User: The target is restriction endonuclease subunit S from Gammaproteobacteria, possibly a single domain of it, and the design is a 65-residue minibinder.

Target: MDFFEVNSGGTPSKSNLDYWNNGNIPWIKSESCNNKPIYSANNFITEIGLKESSAKLLKPKTTLIALVGATIFKTAFLEFTATTNQNIASIKSKVPDAISDKFIFYYITNLYNKLKLEMNDYGMLNLTTLRQFKVPIPSIKEQKRIISILDKFDTLTNSLSDGLPKEIALRQKQYEYYRDLLLGFDN

Starting design: MDDYDESPRFPIDIDASRISASVIASLFPEDGDYPMPFRSNGRERALIFRLRGDRLRISFAERRR

This is the structural model for those sequences.
């Protein structure tokens, strides 16, 4: 049995305005995947759009990863109920008491540089390949320690977003260094 | 924190005045040292968040044997 629920989304037919007009169901596109939590959406579909397409309703605390395009391999952490287009995969724990969804988010996010290097910068990630990713599972206590540290870094870096571009880039590099240290489970 | 030896490598220094006071207060209620322990390579280690007025420093440390 797989410990992770992994799906892809869908796009309701854009020519049918009944799927889009006055929609209130968030619909996420891959450009929202920037290795950070997301709290809102720019696009919406209707209930009919959801029912009559491949779109799937996702719970809060779902990790999203972009499968193609300019943001390929970048993630988001979904903090609200939403759907996605077909170019995003979703990953959620089936066993949240043993595998924290926030740990999944941080671990998958930390793979970005490795994935970019191994796939010659651009390519496609399919669900078969994604399901084969090996995620180390430390104890839930250690997962919580790592999450606590990384949440503090995330809060600090997001609070500095009004600085000079060079300063923001430096803080991002420093954050990535410590994230890699914390998520390195190998000697 | 007498239990930890701080590494001189790669400390991060942040001007805390560039962060809202409510965010700083929620993370670090007062000036002080906030060690965040973790295990790595069989060693007990920590990141130490040190707040002194407007200066926030983050450093790496290992537990004394």
């Amino acid at each position: 049995m797989d410990f992770f629920e992994v799906n892809s989304g869908g796009t309701p037919s854009k020519s049918n305005l009944d799927y889009w007009n006055n929609g209130n169901i968030p619909w996420i596109k891959s450009e929202s995947c920037n290795n950070k939590p997301i709290y809102s959406a720019n696009n919406f579909i209707t209930e009919i759009g959801l029912k009559e397409s491949s779109a799937k309703l996702l719970k809060p605390k779902t990790t999203l990863i972009a499968l193609v395009g300019a943001t390929i391999f970048k993630t988001a952490f979904l903090e609200f109920t939403a759907t996605t287009n077909q170019n995003i995969a979703s990953i959620k724990s089936k066993v949240p008491d043993a595998i924290s969804d926030k740990f999944i988010f941080y671990y998958i996010t930390n793979l970005y540089n490795k994935l970019k290097l191994e796939m010659n910068d651009y390519g496609m990630l399919n669900l078969t390949t994604l399901r084969q990713f090996k995620v180390p599972i430390p104890s839930i206590k250690e997962q919580k320690r790592i999450i606590s540290i990384l949440d503090k870094f995330d809060t600090l870096t997001n609070s500095l977003s009004d600085g000079l571009p060079k300063e923001i880039a430096l803080r991002q590099k420093q954050y990535e260094y410590y994230r890699d240290l914390l998520l390195g489970f190998d000697n | 924190m007498d239990d930890y030896d701080e590494s001189p490598r790669f400390p991060i220094d942040i001007d805390a005045s560039r962060i809202s006071a409510s965010v700083i207060a929620s993370l670090f209620p007062e000036d002080g040292d906030y060690p965040m322990p973790f295990r790595s390579n069989g060693r007990e280690r920590a990141l130490i968040f040190r707040l002194r007025g407007d200066r926030l420093r983050i450093s790496f440390a290992e537990r004394r044997r």

How does the binder sit?

Reply: It has no well-defined placement on the target. All structures and outcomes here are a structural model's predictions, plausible but not checked by experiment.

User: The first mutant changes the binder's F to H at position 10 and F to L at position 60. What happens?

Reply: The modelled interface improves greatly, making this the baseline. A defined pose appears: loop residue H10 rests against the target's Y177 and makes a backbone hydrogen bond with Y178, while L60, in strand 5, meets the target's L181. Ring against ring and leucine against leucine are plausible pairings, but neither replacement can take sole credit.

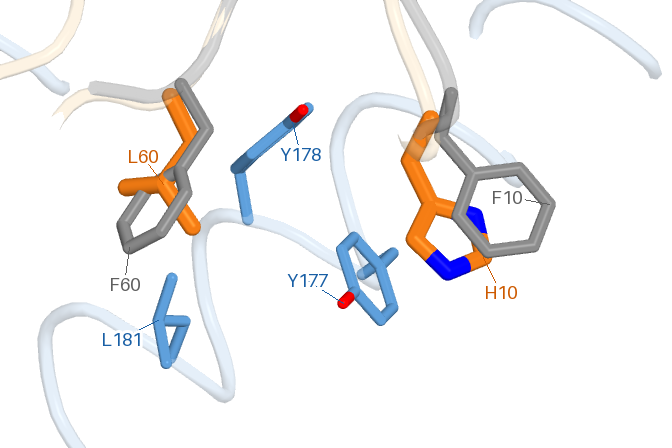
F to H at position 10 and F to L at position 60, with old side chains gray, new ones orange, and the target's Y177, Y178 and L181 blue. The close-ups each come from a single predicted structure, whose polar contacts are dashed; the text follows the consensus of the predictions, so the two can differ.

User: What about R to M at position 39 with S to L at position 59?

Reply: This mutant ranks better and becomes the baseline. In strand 3, M39 keeps the arginine's packing and backbone hydrogen bond with the target's E142. L59, like the serine, only grazes the target's Y178. Elsewhere, binder R18 gains hydrogen bonds to target S161, and binder V23 reaches target S159. The unchanged local contacts leave the gain unexplained.

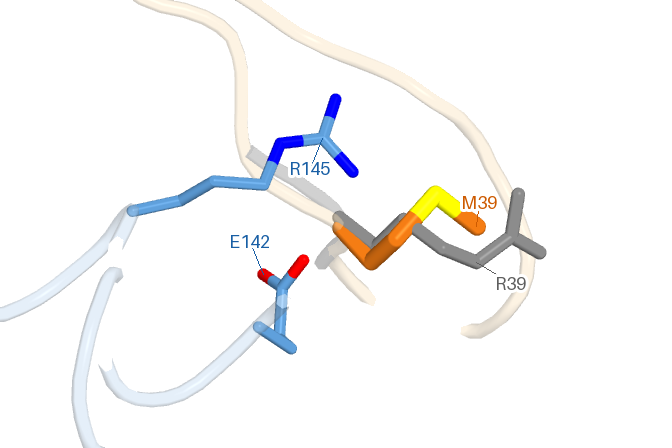
R to M at position 39, beside the target's E142 and R145.

User: And F to Y at position 49?

Reply: It scores far below the baseline. In strand 4, F49 lies against the target's K152, F153 and L156. Tyrosine adds a hydrogen bond to the target's I149 backbone but loses F153, and contacts shift elsewhere. Its hydroxyl probably fits poorly in this largely nonpolar patch.

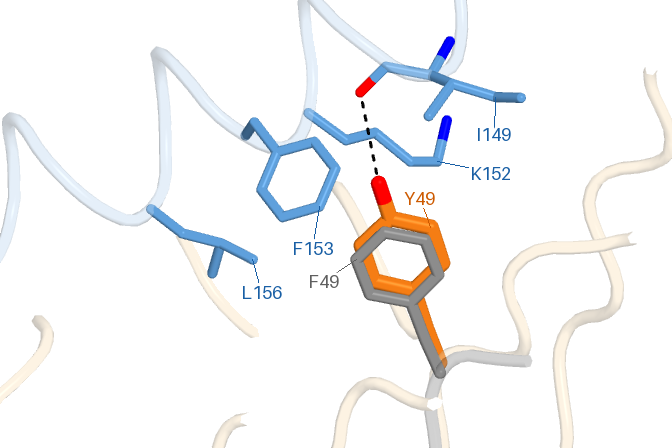
F to Y at position 49, with the target's I149, K152, F153 and L156.

User: How do H to E at position 10 and M to F at position 39 fare?

Reply: The modelled interface deteriorates sharply. F39 retains the contacts with target E142, but E10 loses the packing on target Y177 and the hydrogen bond to Y178, although binder R9 now reaches Y177. That suggests glutamate is a poor substitute for the ring, without clearing F39 of blame.

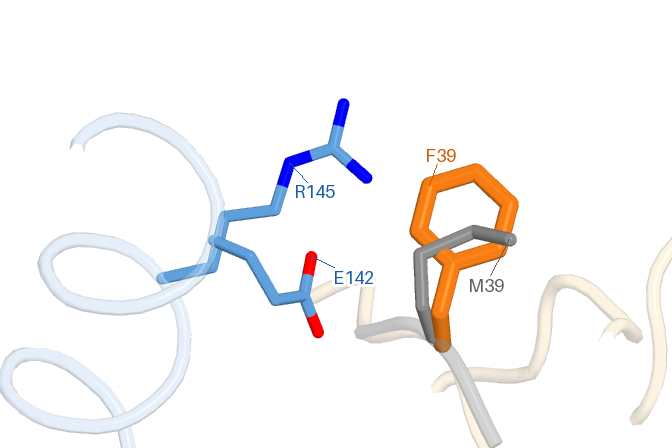
M to F at position 39, near the target's E142 and R145.

User: What does L to V at position 47 do?

Reply: Predicted affinity increases, and valine carries forward into the baseline. This strand 4 residue still touches the target's I149 and Y178 but gives up F153. Binder I58 gains packing and a backbone hydrogen bond with Y178, while the recent R18 and V23 contacts disappear. The smaller side chain may let the neighboring strand settle closer.

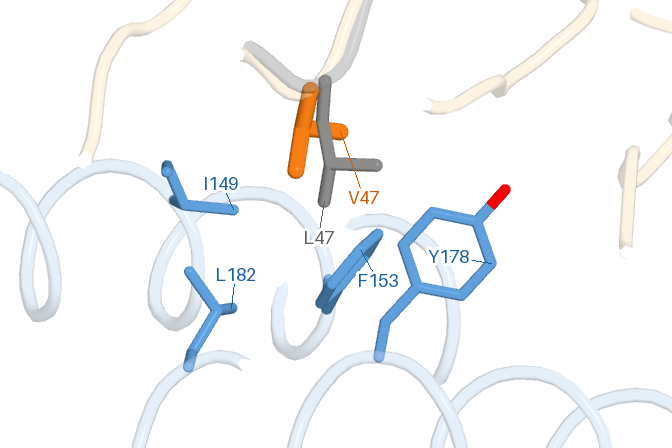
L to V at position 47, among the target's I149, F153, Y178 and L182.

User: And I to V at position 14?

Reply: The ranking is essentially unchanged, so the baseline keeps isoleucine. Shortening this strand 2 side chain preserves contact with the target's R171 but drops L160. Binder I19 picks up target L156 and the R18 hydrogen bonds return, perhaps offsetting the loss.

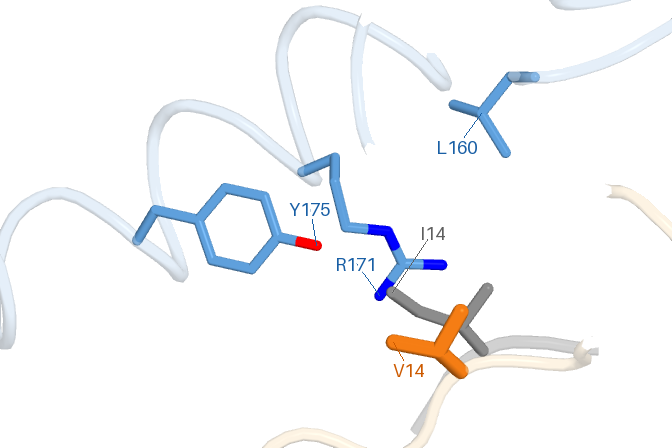
I to V at position 14, with the target's L160, R171 and Y175.

User: Next, L to K at position 56 and L to M at position 60?

Reply: This mutant ranks far worse and has no reliable pose. Both leucines lie in strand 5: L56 covers the target's L156, and L60 meets its Y177, Y178 and L181. Lysine brings charge to a greasy contact and methionine adds flexibility, so either could be responsible.

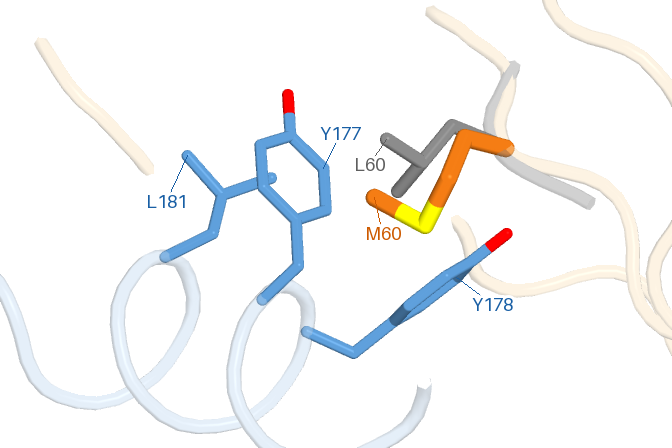
L to M at position 60, laid onto the earlier design's pose beside the target's Y177, Y178 and L181.

User: What about H to Y at position 10 with F to L at position 28?

Reply: The pair is computed to be strongly unfavorable. Y10 keeps histidine's contacts with target Y177 and Y178. In a loop, L28 packs against target L156, where phenylalanine only brushed K152 and L156. These contacts do not account for the drop, and the two effects cannot be separated.

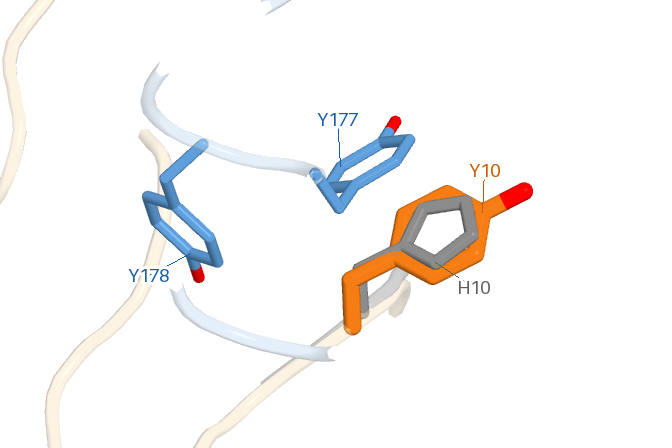
H to Y at position 10, against the target's Y177 and Y178.

User: Suppose we change M to Q at position 1 and M to F at position 36?

Reply: The mutant scores about level with the baseline, which stays. Position 1 makes no lasting target contact either way. In strand 3, F36 keeps methionine's packing on the target's I149 and K152 but loses S148. Another large hydrophobic side chain seems acceptable here.

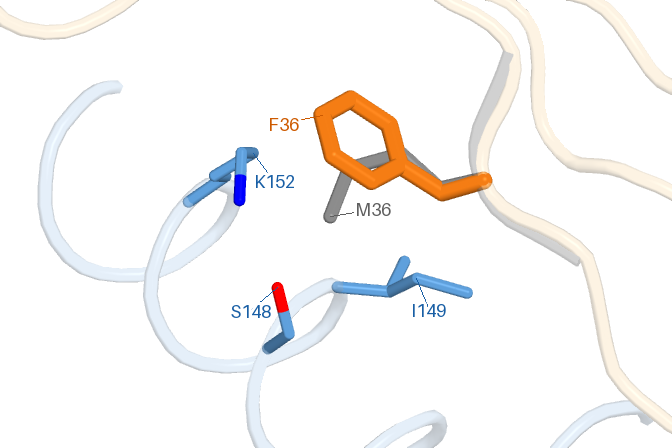
M to F at position 36, with the target's S148, I149 and K152.

User: And P to I at position 37 with L to I at position 56?

Reply: Predicted affinity decreases steeply, and the pose becomes uncertain. In the baseline, strand 3's P37 leans on the target's R145, and binder L56 on target L156. Removing proline frees the backbone, while isoleucine branches closer to the backbone than leucine. Either change in shape might disturb the fit.

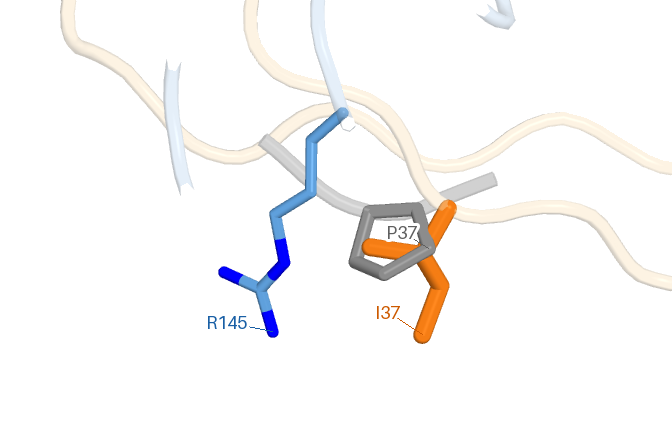
P to I at position 37, laid onto the earlier design's pose near the target's R145.

User: How does V to F at position 47 do?

Reply: It ranks far worse. Phenylalanine reaches the target's F153 and L182 as well as I149 and Y178, but binder I58 and L60 lose their hold on Y178. The ring probably props strand 5 away from the target, consistent with valine outranking leucine.

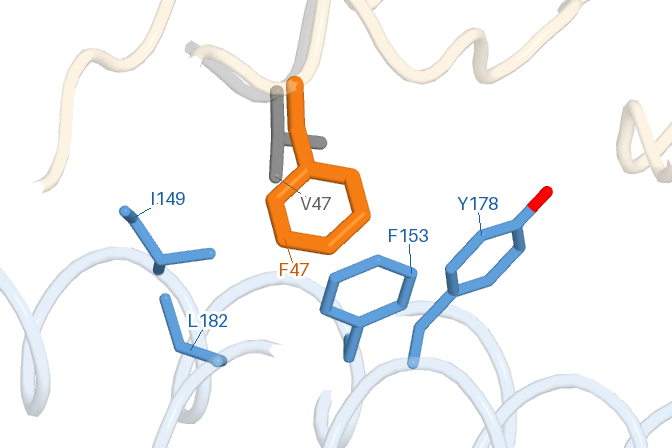
V to F at position 47, among the target's I149, F153, Y178 and L182.

User: What about H to G at position 10 with V to L at position 47?

Reply: The modelled interface deteriorates badly, leaving no trustworthy pose. An earlier baseline differs from this mutant only in having H10, and it holds a pose with L47 against target I149, F153 and Y178. That points to glycine, which likely loosens the loop while removing the ring that rests on target Y177.

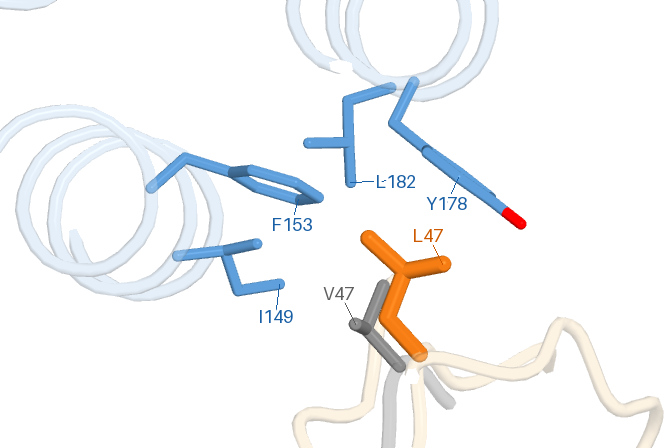
V to L at position 47, with the target's I149, F153, Y178 and L182.

User: And M to L at position 1 with M to E at position 36?

Reply: This scores far below the baseline, with no settled placement. M1 has no steady partner, whereas M36 packs against the target's S148, I149 and K152. Glutamate is the likelier cause: despite the nearby lysine, its charge may not suit a spot that accepts methionine or phenylalanine.

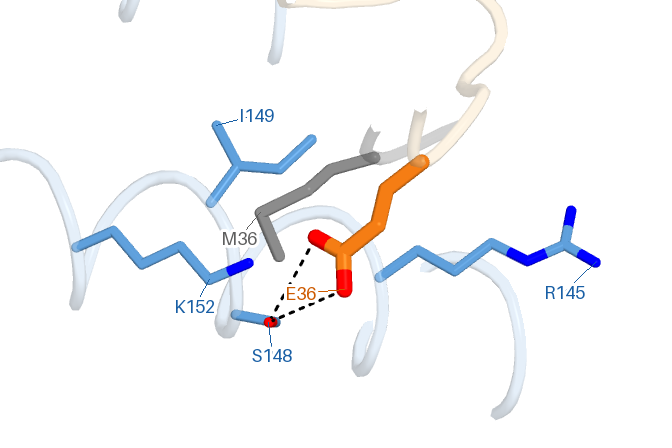
M to E at position 36, near the target's R145, S148, I149 and K152.

User: What follows from D to N at position 13 and F to D at position 49?

Reply: The combination is computed to be highly unfavorable, and the pose is lost. D13, in strand 2, makes a backbone hydrogen bond with the target's R171, which asparagine could in principle keep. Aspartate at 49 replaces a ring covering target I149, K152, F153 and L156 with a small charged group, making it the stronger suspect, though not a proven one.

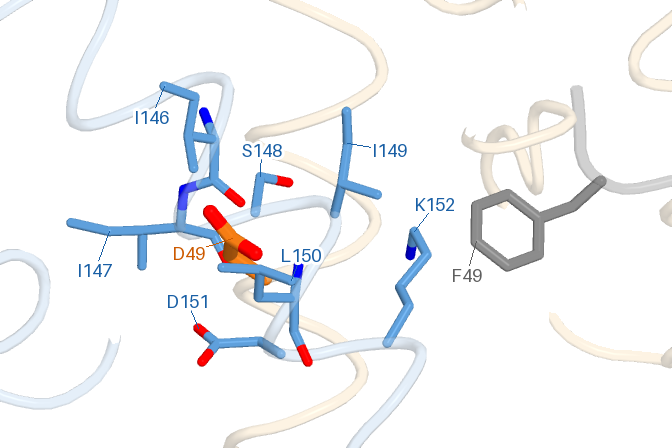
F to D at position 49, laid onto the earlier design's pose alongside the target's I146 through K152.

User: And I to S at position 14?

Reply: Predicted affinity decreases markedly. Serine abandons the target's L160 and R171 and only skims L170 and Q174. Binder I12 shifts toward target K173 and Y177, while binder H10 and D13 lose their backbone hydrogen bonds. Since valine is tolerated, this position seems to need a nonpolar side chain to hold the strand in place.

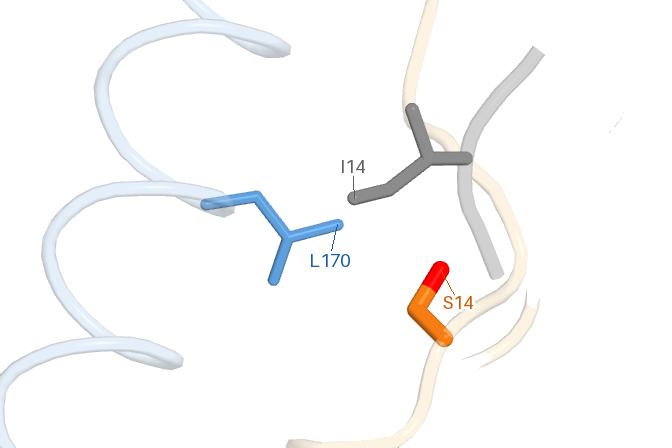
I to S at position 14, with the old binder laid onto the new pose near the target's L170.

User: Which design is best overall?

Reply: The baseline carrying H10, M39, V47, L59 and L60. It ranks far better than the start, and its interface is predicted with confidence.

Final design: MDDYDESPRHPIDIDASRISASVIASLFPEDGDYPMPFMSNGRERAVIFRLRGDRLRILLAERRR

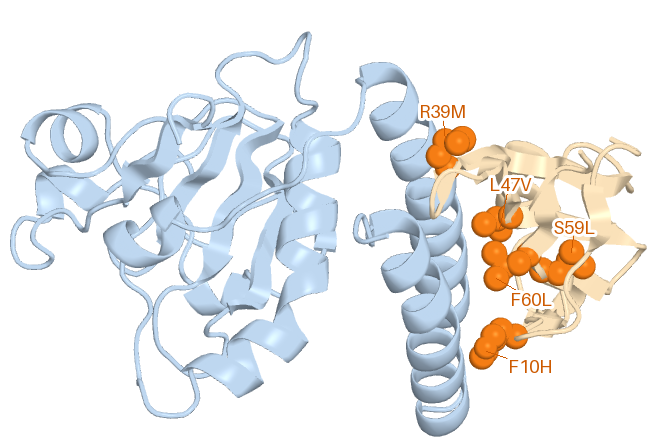
The final complex, with the target pale blue, the binder pale orange, and side chains that differ from the start as orange spheres.

User: What does this target want from a binder?

Reply: The predictions favor nonpolar side chains, mostly on strands, laid across the target's helices. Binder F49, V47, F38 and I58 cover the patch formed by target I149, F153, L156, Y178, L181 and L182, flanked by leucines at 56 and 60. Position 49 favors phenylalanine, 47 the compact valine, 14 isoleucine or valine, and 36 methionine or phenylalanine.

Binder H10 against target Y177 is worth keeping, as are the backbone hydrogen bonds with target E142, R171 and Y178. Binder R18 adds a salt bridge to target E167, though its value is untested.

The predictions argue against tyrosine at 49, bulk at 47, serine at 14 and glycine at 10. Charges at 10, 36, 49 or 56 also look risky, on evidence from paired replacements only. Extra contacts at one position can cost its neighbors theirs, so the fit of the whole sheet appears to matter most.